# Substitutions in a minibinder against a DUF386 protein

Our target was a DUF386 domain-containing protein from Bacteroidota: MIIDRIENASLYYALGSGIAEALKYIKSNDLSKIEPGKYEIIKDKIQMIVNEYEQKCTDRVTMEAHRKNIDVQFWVSGSELMGYAPFQTQSVLEPYAEKKDCGLYAADGTFSKLEPGMFTIYFPTDLHTAVVDVDCNSKVRKIVFKVLID

We started from this 94-residue minibinder: GGRDLINEMRSLGEKLDEETIRRVRREVQRILDRVDFDDVDELRAAFEDLEPYFRALREYLDDYRGDRDARALYRFVIDAMVAVYDALRAAAAR

Backbone model:
Amino acid sequence: MIIDRIENASLYYALGSGIAEALKYIKSNDLSKIEPGKYEIIKDKIQMIVNEYEQKCTDRVTMEAHRKNIDVQFWVSGSELMGYAPFQTQSVLEPYAEKKDCGLYAADGTFSKLEPGMFTIYFPTDLHTAVVDVDCNSKVRKIVFKVLID
Amino acid sequence: GGRDLINEMRSLGEKLDEETIRRVRREVQRILDRVDFDDVDELRAAFEDLEPYFRALREYLDDYRGDRDARALYRFVIDAMVAVYDALRAAAAR
């Protein structure tokens, strides 16, 4: 798992060309005005998801992991707490579903505050979840890049 | 059952009432009380019986994220599923 500011993005380009393309896209584009929805950045390799929502979730236990994609997440406005746990022996709450590229697990994790201009990278071994930051307004604009592995 | 009431109230745009929450808690506890934790087939059946409550509450809480009573019930269901899953995993490790 990686958490950093977008100004430091070039430190992570060597992790993979898809990750590098996602981070470069964030640096090269005004993401504040793109309509919420799903966009193909590179056909069959990189999908961008633009989300706007009011975060109210307080569930710190149910975390997700993916198998086909790496998540590169970027906060445009608002803040969230992001939970992380290394995927090890956690109990399965919902078995992995190939159509969703998602499984749900009961995890005891560490929570970090994500603010505008920050990004995360989650690999298949990174359980993660987003919850409300009770000290801030919870309206969030967040970009999620799904970077296909291989 | 109580799971059906969760889905019905969600479809009507209504919050869960205290009676529905108590009913679901009793139904989940009954599943736990009946399962023989030494019997793999009963553990699998218990997990399958619990999963609809987990799914129904998770979907309800997507619409009613600030409902503390429903959140507490959701955590109770997770704890039940973890107990059953851990027993299944322990049996598979033998």

The site lay mostly on the target's loops, at Q55 to V61 and T89 to P95, with nearby strands contributing residues such as T62 and L104. Every structure and binding effect here was predicted by computer, and none was measured. The starting design, our initial lead, could not be placed reliably on the target.

## F54Y

F54Y, in the binder's third helix, gave a predicted loss. It added a hydroxyl to an aromatic ring, but with neither version convincingly docked, we could not say what that group met.

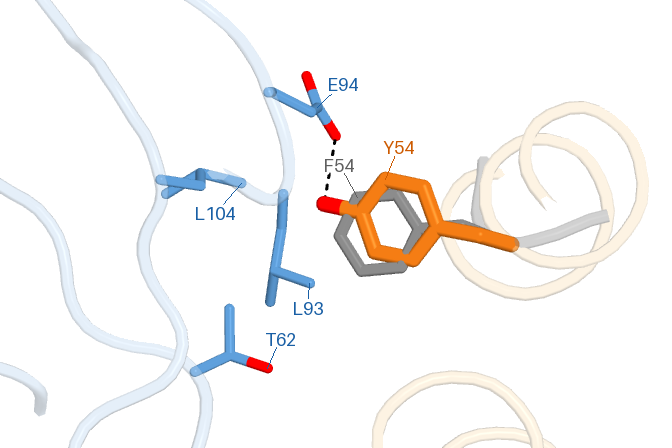
F54Y near target T62, L93, E94 and L104, with the old side chain in gray, the new in orange and target residues in blue. Dashes in these pictures mark polar contacts in a single prediction; only those that persist from model to model count as bonds in the text.

## R55L+R58K

With R55L+R58K, also in helix 3, predicted affinity was lower. One positive charge went and another moved to a different kind of side chain. The binding mode stayed uncertain, and the two effects could not be separated.

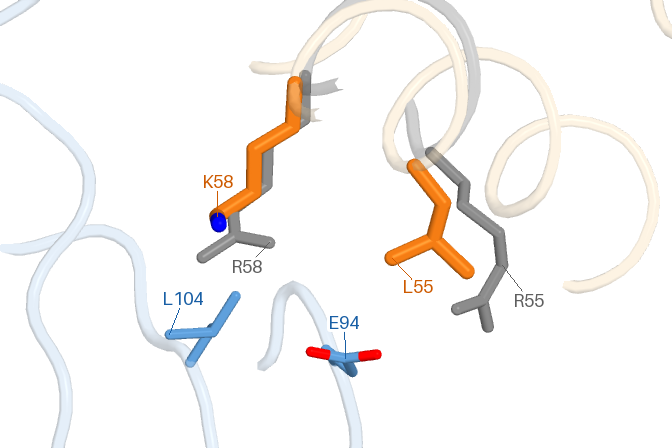
R55L+R58K near target E94 and L104.

## R58I

The R58I mutant was expected to be a weaker binder than the current lead. A branched hydrocarbon replaced a long, charged side chain, with no dependable contacts to explain the result.

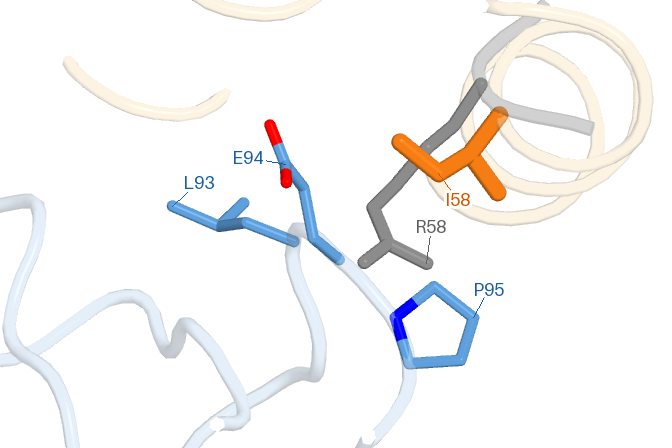
R58I near target L93, E94 and P95, with the old binder overlaid on the new pose.

## R65W

R65W brought a predicted loss. It put a bulky indole in the loop after helix 3, and the binder still found no definite position on the target.

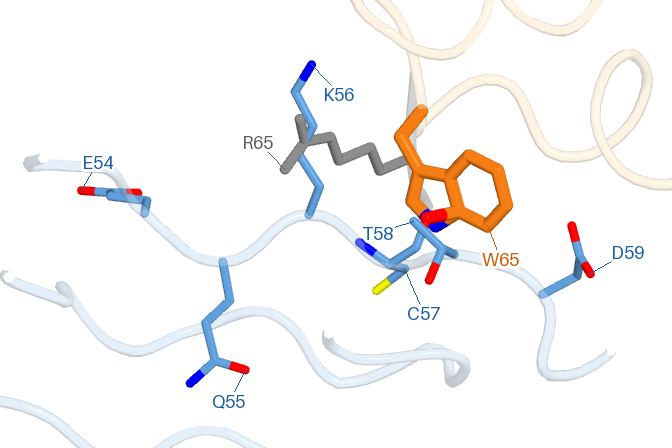
R65W beside target residues E54 to D59.

## Y74R

In helix 4, Y74R lowered predicted affinity. An aromatic ring gave way to a flexible positive charge, but the docking was too doubtful to supply a reason.

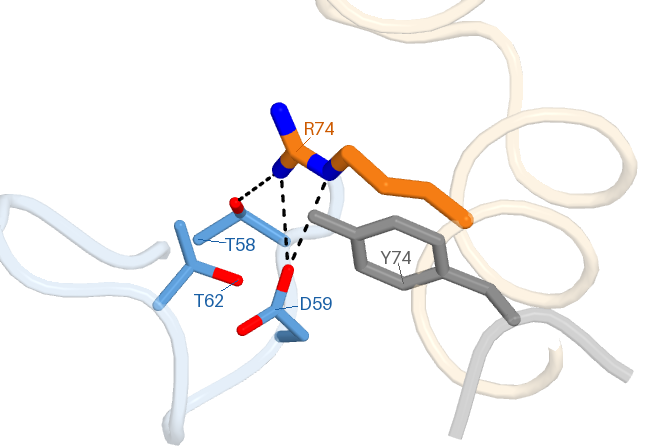
Y74R near target T58, D59 and T62.

## F47L

For F47L, in helix 3, we expected a weaker binder. Leucine kept the position hydrophobic with less bulk, and the placement remained unresolved.

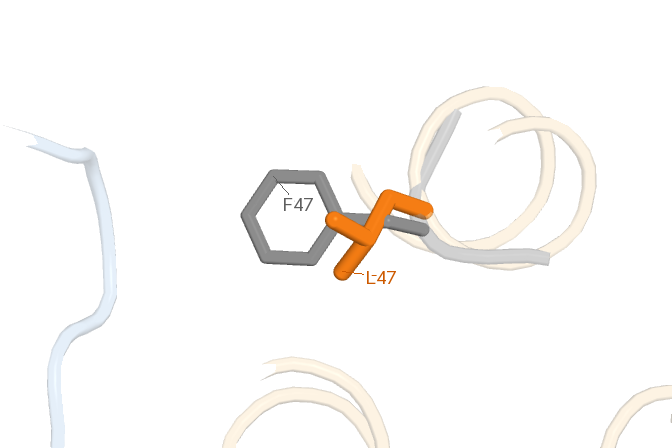
F47L, with the old binder overlaid on the new pose and no target residue close enough to draw.

## Y74W+I78L

Y74W+I78L came out as a predicted loss. The pair enlarged a ring and moved an aliphatic branch in helix 4. Without a trustworthy interface, neither could be singled out.

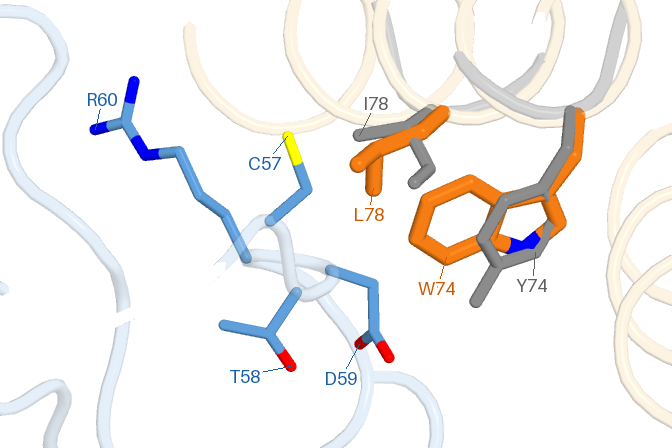
Y74W+I78L near target C57 to R60, with the old binder overlaid on the new pose.

## I78V+Y85W

Predicted affinity was lower for I78V+Y85W, which shrank one helix 4 side chain and enlarged another. The complex was again too uncertain to interpret, and the starting design remained the current lead.

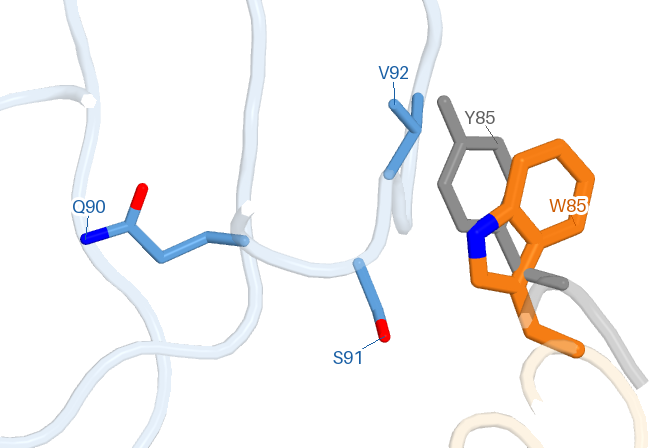
Y85W, from the I78V+Y85W mutant, near target Q90, S91 and V92.

## L61Q

The L61Q mutant was expected to be a stronger binder, and became the current lead. The binder now had a credible pose, with its new glutamine in helix 3 resting against target T58. A polar amide may have suited this loop, with its threonine and charged residues, better than leucine did, although no hydrogen bond from it appeared.

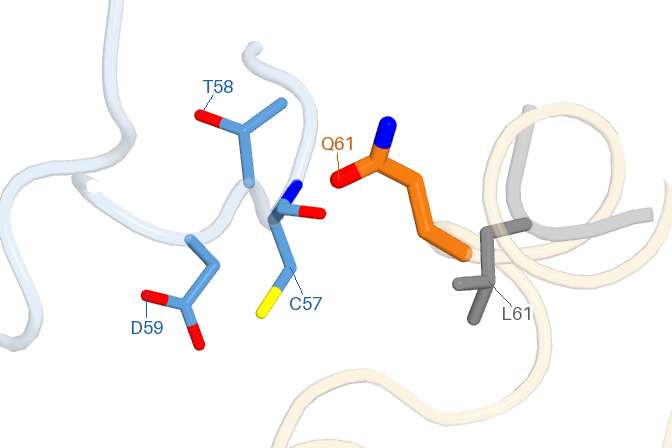
L61Q beside target C57, T58 and D59.

## E51L+F76S

Adding E51L+F76S gave a large predicted gain, and both were carried forward. In helix 3, binder E51 had made no lasting contact, whereas L51 lay against target P95. Proline's nonpolar ring plausibly made a better partner for leucine than for a carboxylate. Position 76, in helix 4, had no persistent contact as either residue, though an indirect effect was possible and neither substitution was tested alone.

The interface also shifted. Binder F47 reached target P95, and binder R65 replaced binder D62 against target K56. Binder D62 also lost its hydrogen bond to the target's C57 backbone, and binder F54 left target E94.

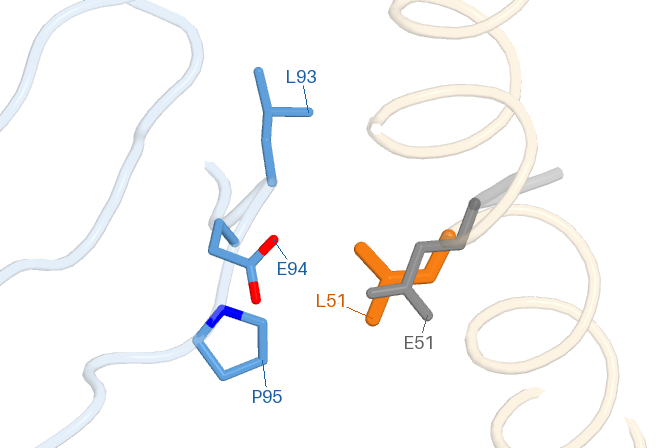
E51L, from the E51L+F76S mutant, beside target L93, E94 and P95.

## R58H

R58H left predicted affinity essentially unchanged, so the current lead kept its arginine. That helix 3 side chain had formed a salt bridge with target D59, hydrogen-bonded to target T62 and leaned on target L104. Histidine retained only the L104 contact.

Elsewhere, binder F47 let go of target P95, and binder Y74 lost its hydrogen bond and packing with target D59. However, binder R71 took up a salt bridge to that aspartate, while binder D62 and I78 met target K56 and V61, respectively. These new contacts may have offset those lost.

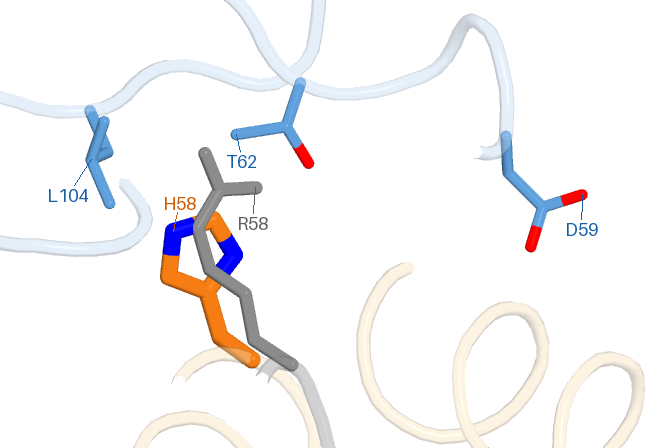
R58H with target D59, T62 and L104.

## F54V

With F54V, predicted affinity was far lower. The binder's phenylalanine had sat against target T62, L93 and L104, and with valine the complex lost its defined arrangement. A short, branched side chain probably could not span this largely hydrophobic patch.

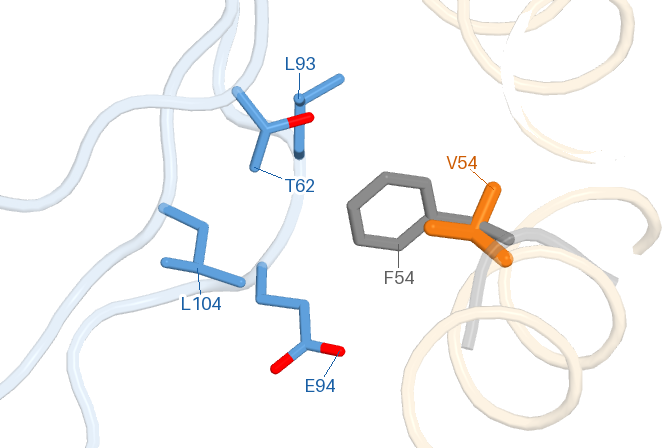
F54V with target T62, L93, E94 and L104.

## Y85L

The Y85L mutant was expected to be a much weaker binder. In helix 4, the tyrosine had covered target S91 and V92, while the leucine version could not be docked reliably. The loop may have needed the ring's reach and flat face, which hydrophobicity alone could not replace.

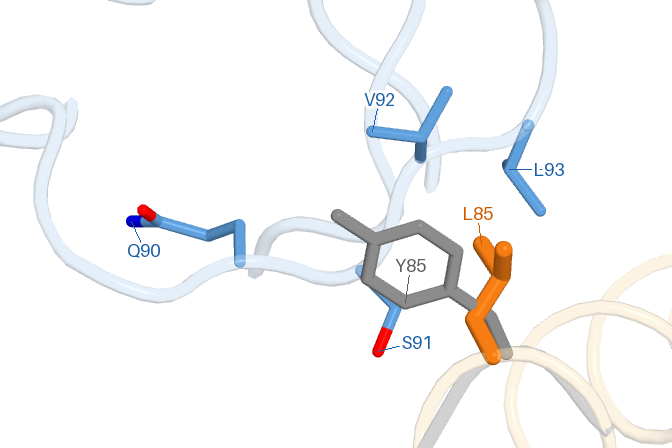
Y85L near target Q90 to L93, with the mutant overlaid on the earlier design's pose.

## F54G

F54G produced a large predicted loss. It removed the side chain that had touched target T62, L93 and L104, and no dependable pose survived. Glycine may also have loosened helix 3. Taken with valine and the earlier tyrosine, tested before the pose settled, this suggested a preference for a large, wholly nonpolar ring.

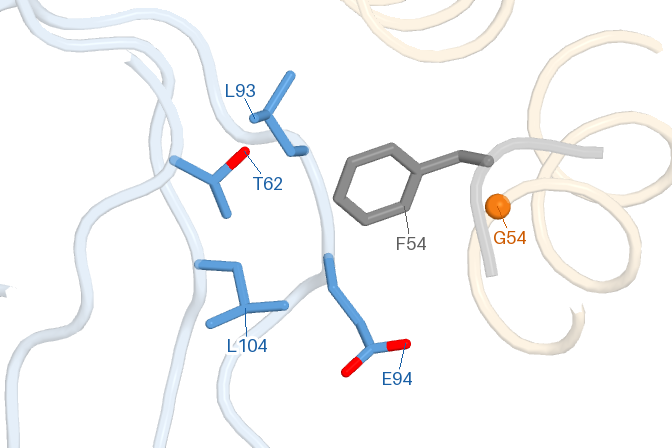
F54G with target T62, L93, E94 and L104.

## M81Q

For M81Q, predicted affinity was higher, and this mutant became the current lead. The helix 4 methionine had simply lain against target L93. Glutamine kept that contact and added a hydrogen bond to the same residue's backbone, although binder F54 slipped away from target T62. The likely advantage was an amide of similar length that could satisfy an exposed backbone group on the loop.

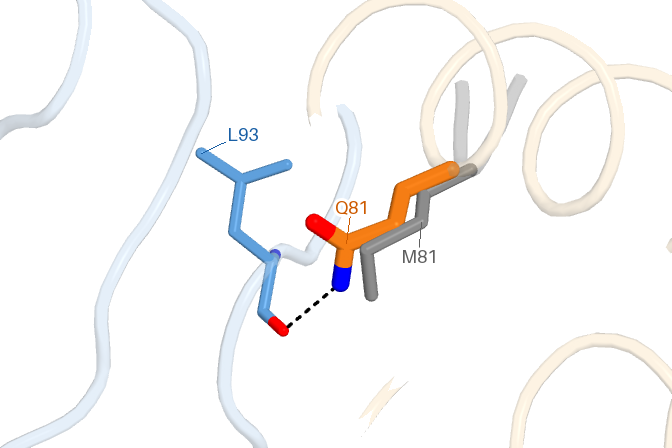
M81Q beside target L93.

## E51L+L61Q+F76S+M81Q

The best design combined these substitutions, with a confidently modelled interface and a large predicted gain over the start: GGRDLINEMRSLGEKLDEETIRRVRREVQRILDRVDFDDVDELRAAFEDLLPYFRALREYQDDYRGDRDARALYRSVIDAQVAVYDALRAAAAR

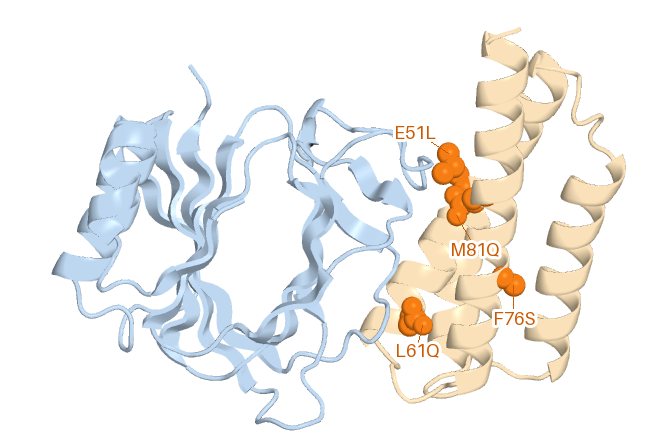
The whole final complex, with the target in pale blue, the binder in pale orange and side chains that differ from the start as orange spheres.

So what did this target want? The predictions favored hydrophobic cover from helix 3: binder F47 on target V92 and P95, binder L51 on P95, and binder F54 across target L93 and L104. Helix 4 followed the same target loop, with binder I78 on L93, binder V82 on S91, and binder Y85 on S91 and V92.

Around that core, the models favored polar partners. Binder Q81 and R89 hydrogen-bonded to the backbone of target L93 and T89, respectively, and binder D86 to target S91. Binder R55 paired with target E94. At the other loop, binder R71 hydrogen-bonded to target T58, binder Y74 to target D59 and T62, and binder R65 lay against target K56. Binder R58 ended up touching only target L104, at a position that had tolerated histidine. Glutamine was preferred to leucine at binder position 61, though its contact did not persist in the final model.

Above all, the predictions argued against replacing the rings of binder F54 and Y85 with smaller side chains. They favored keeping that aromatic packing and adding a hydrogen bond where the target's backbone offered one.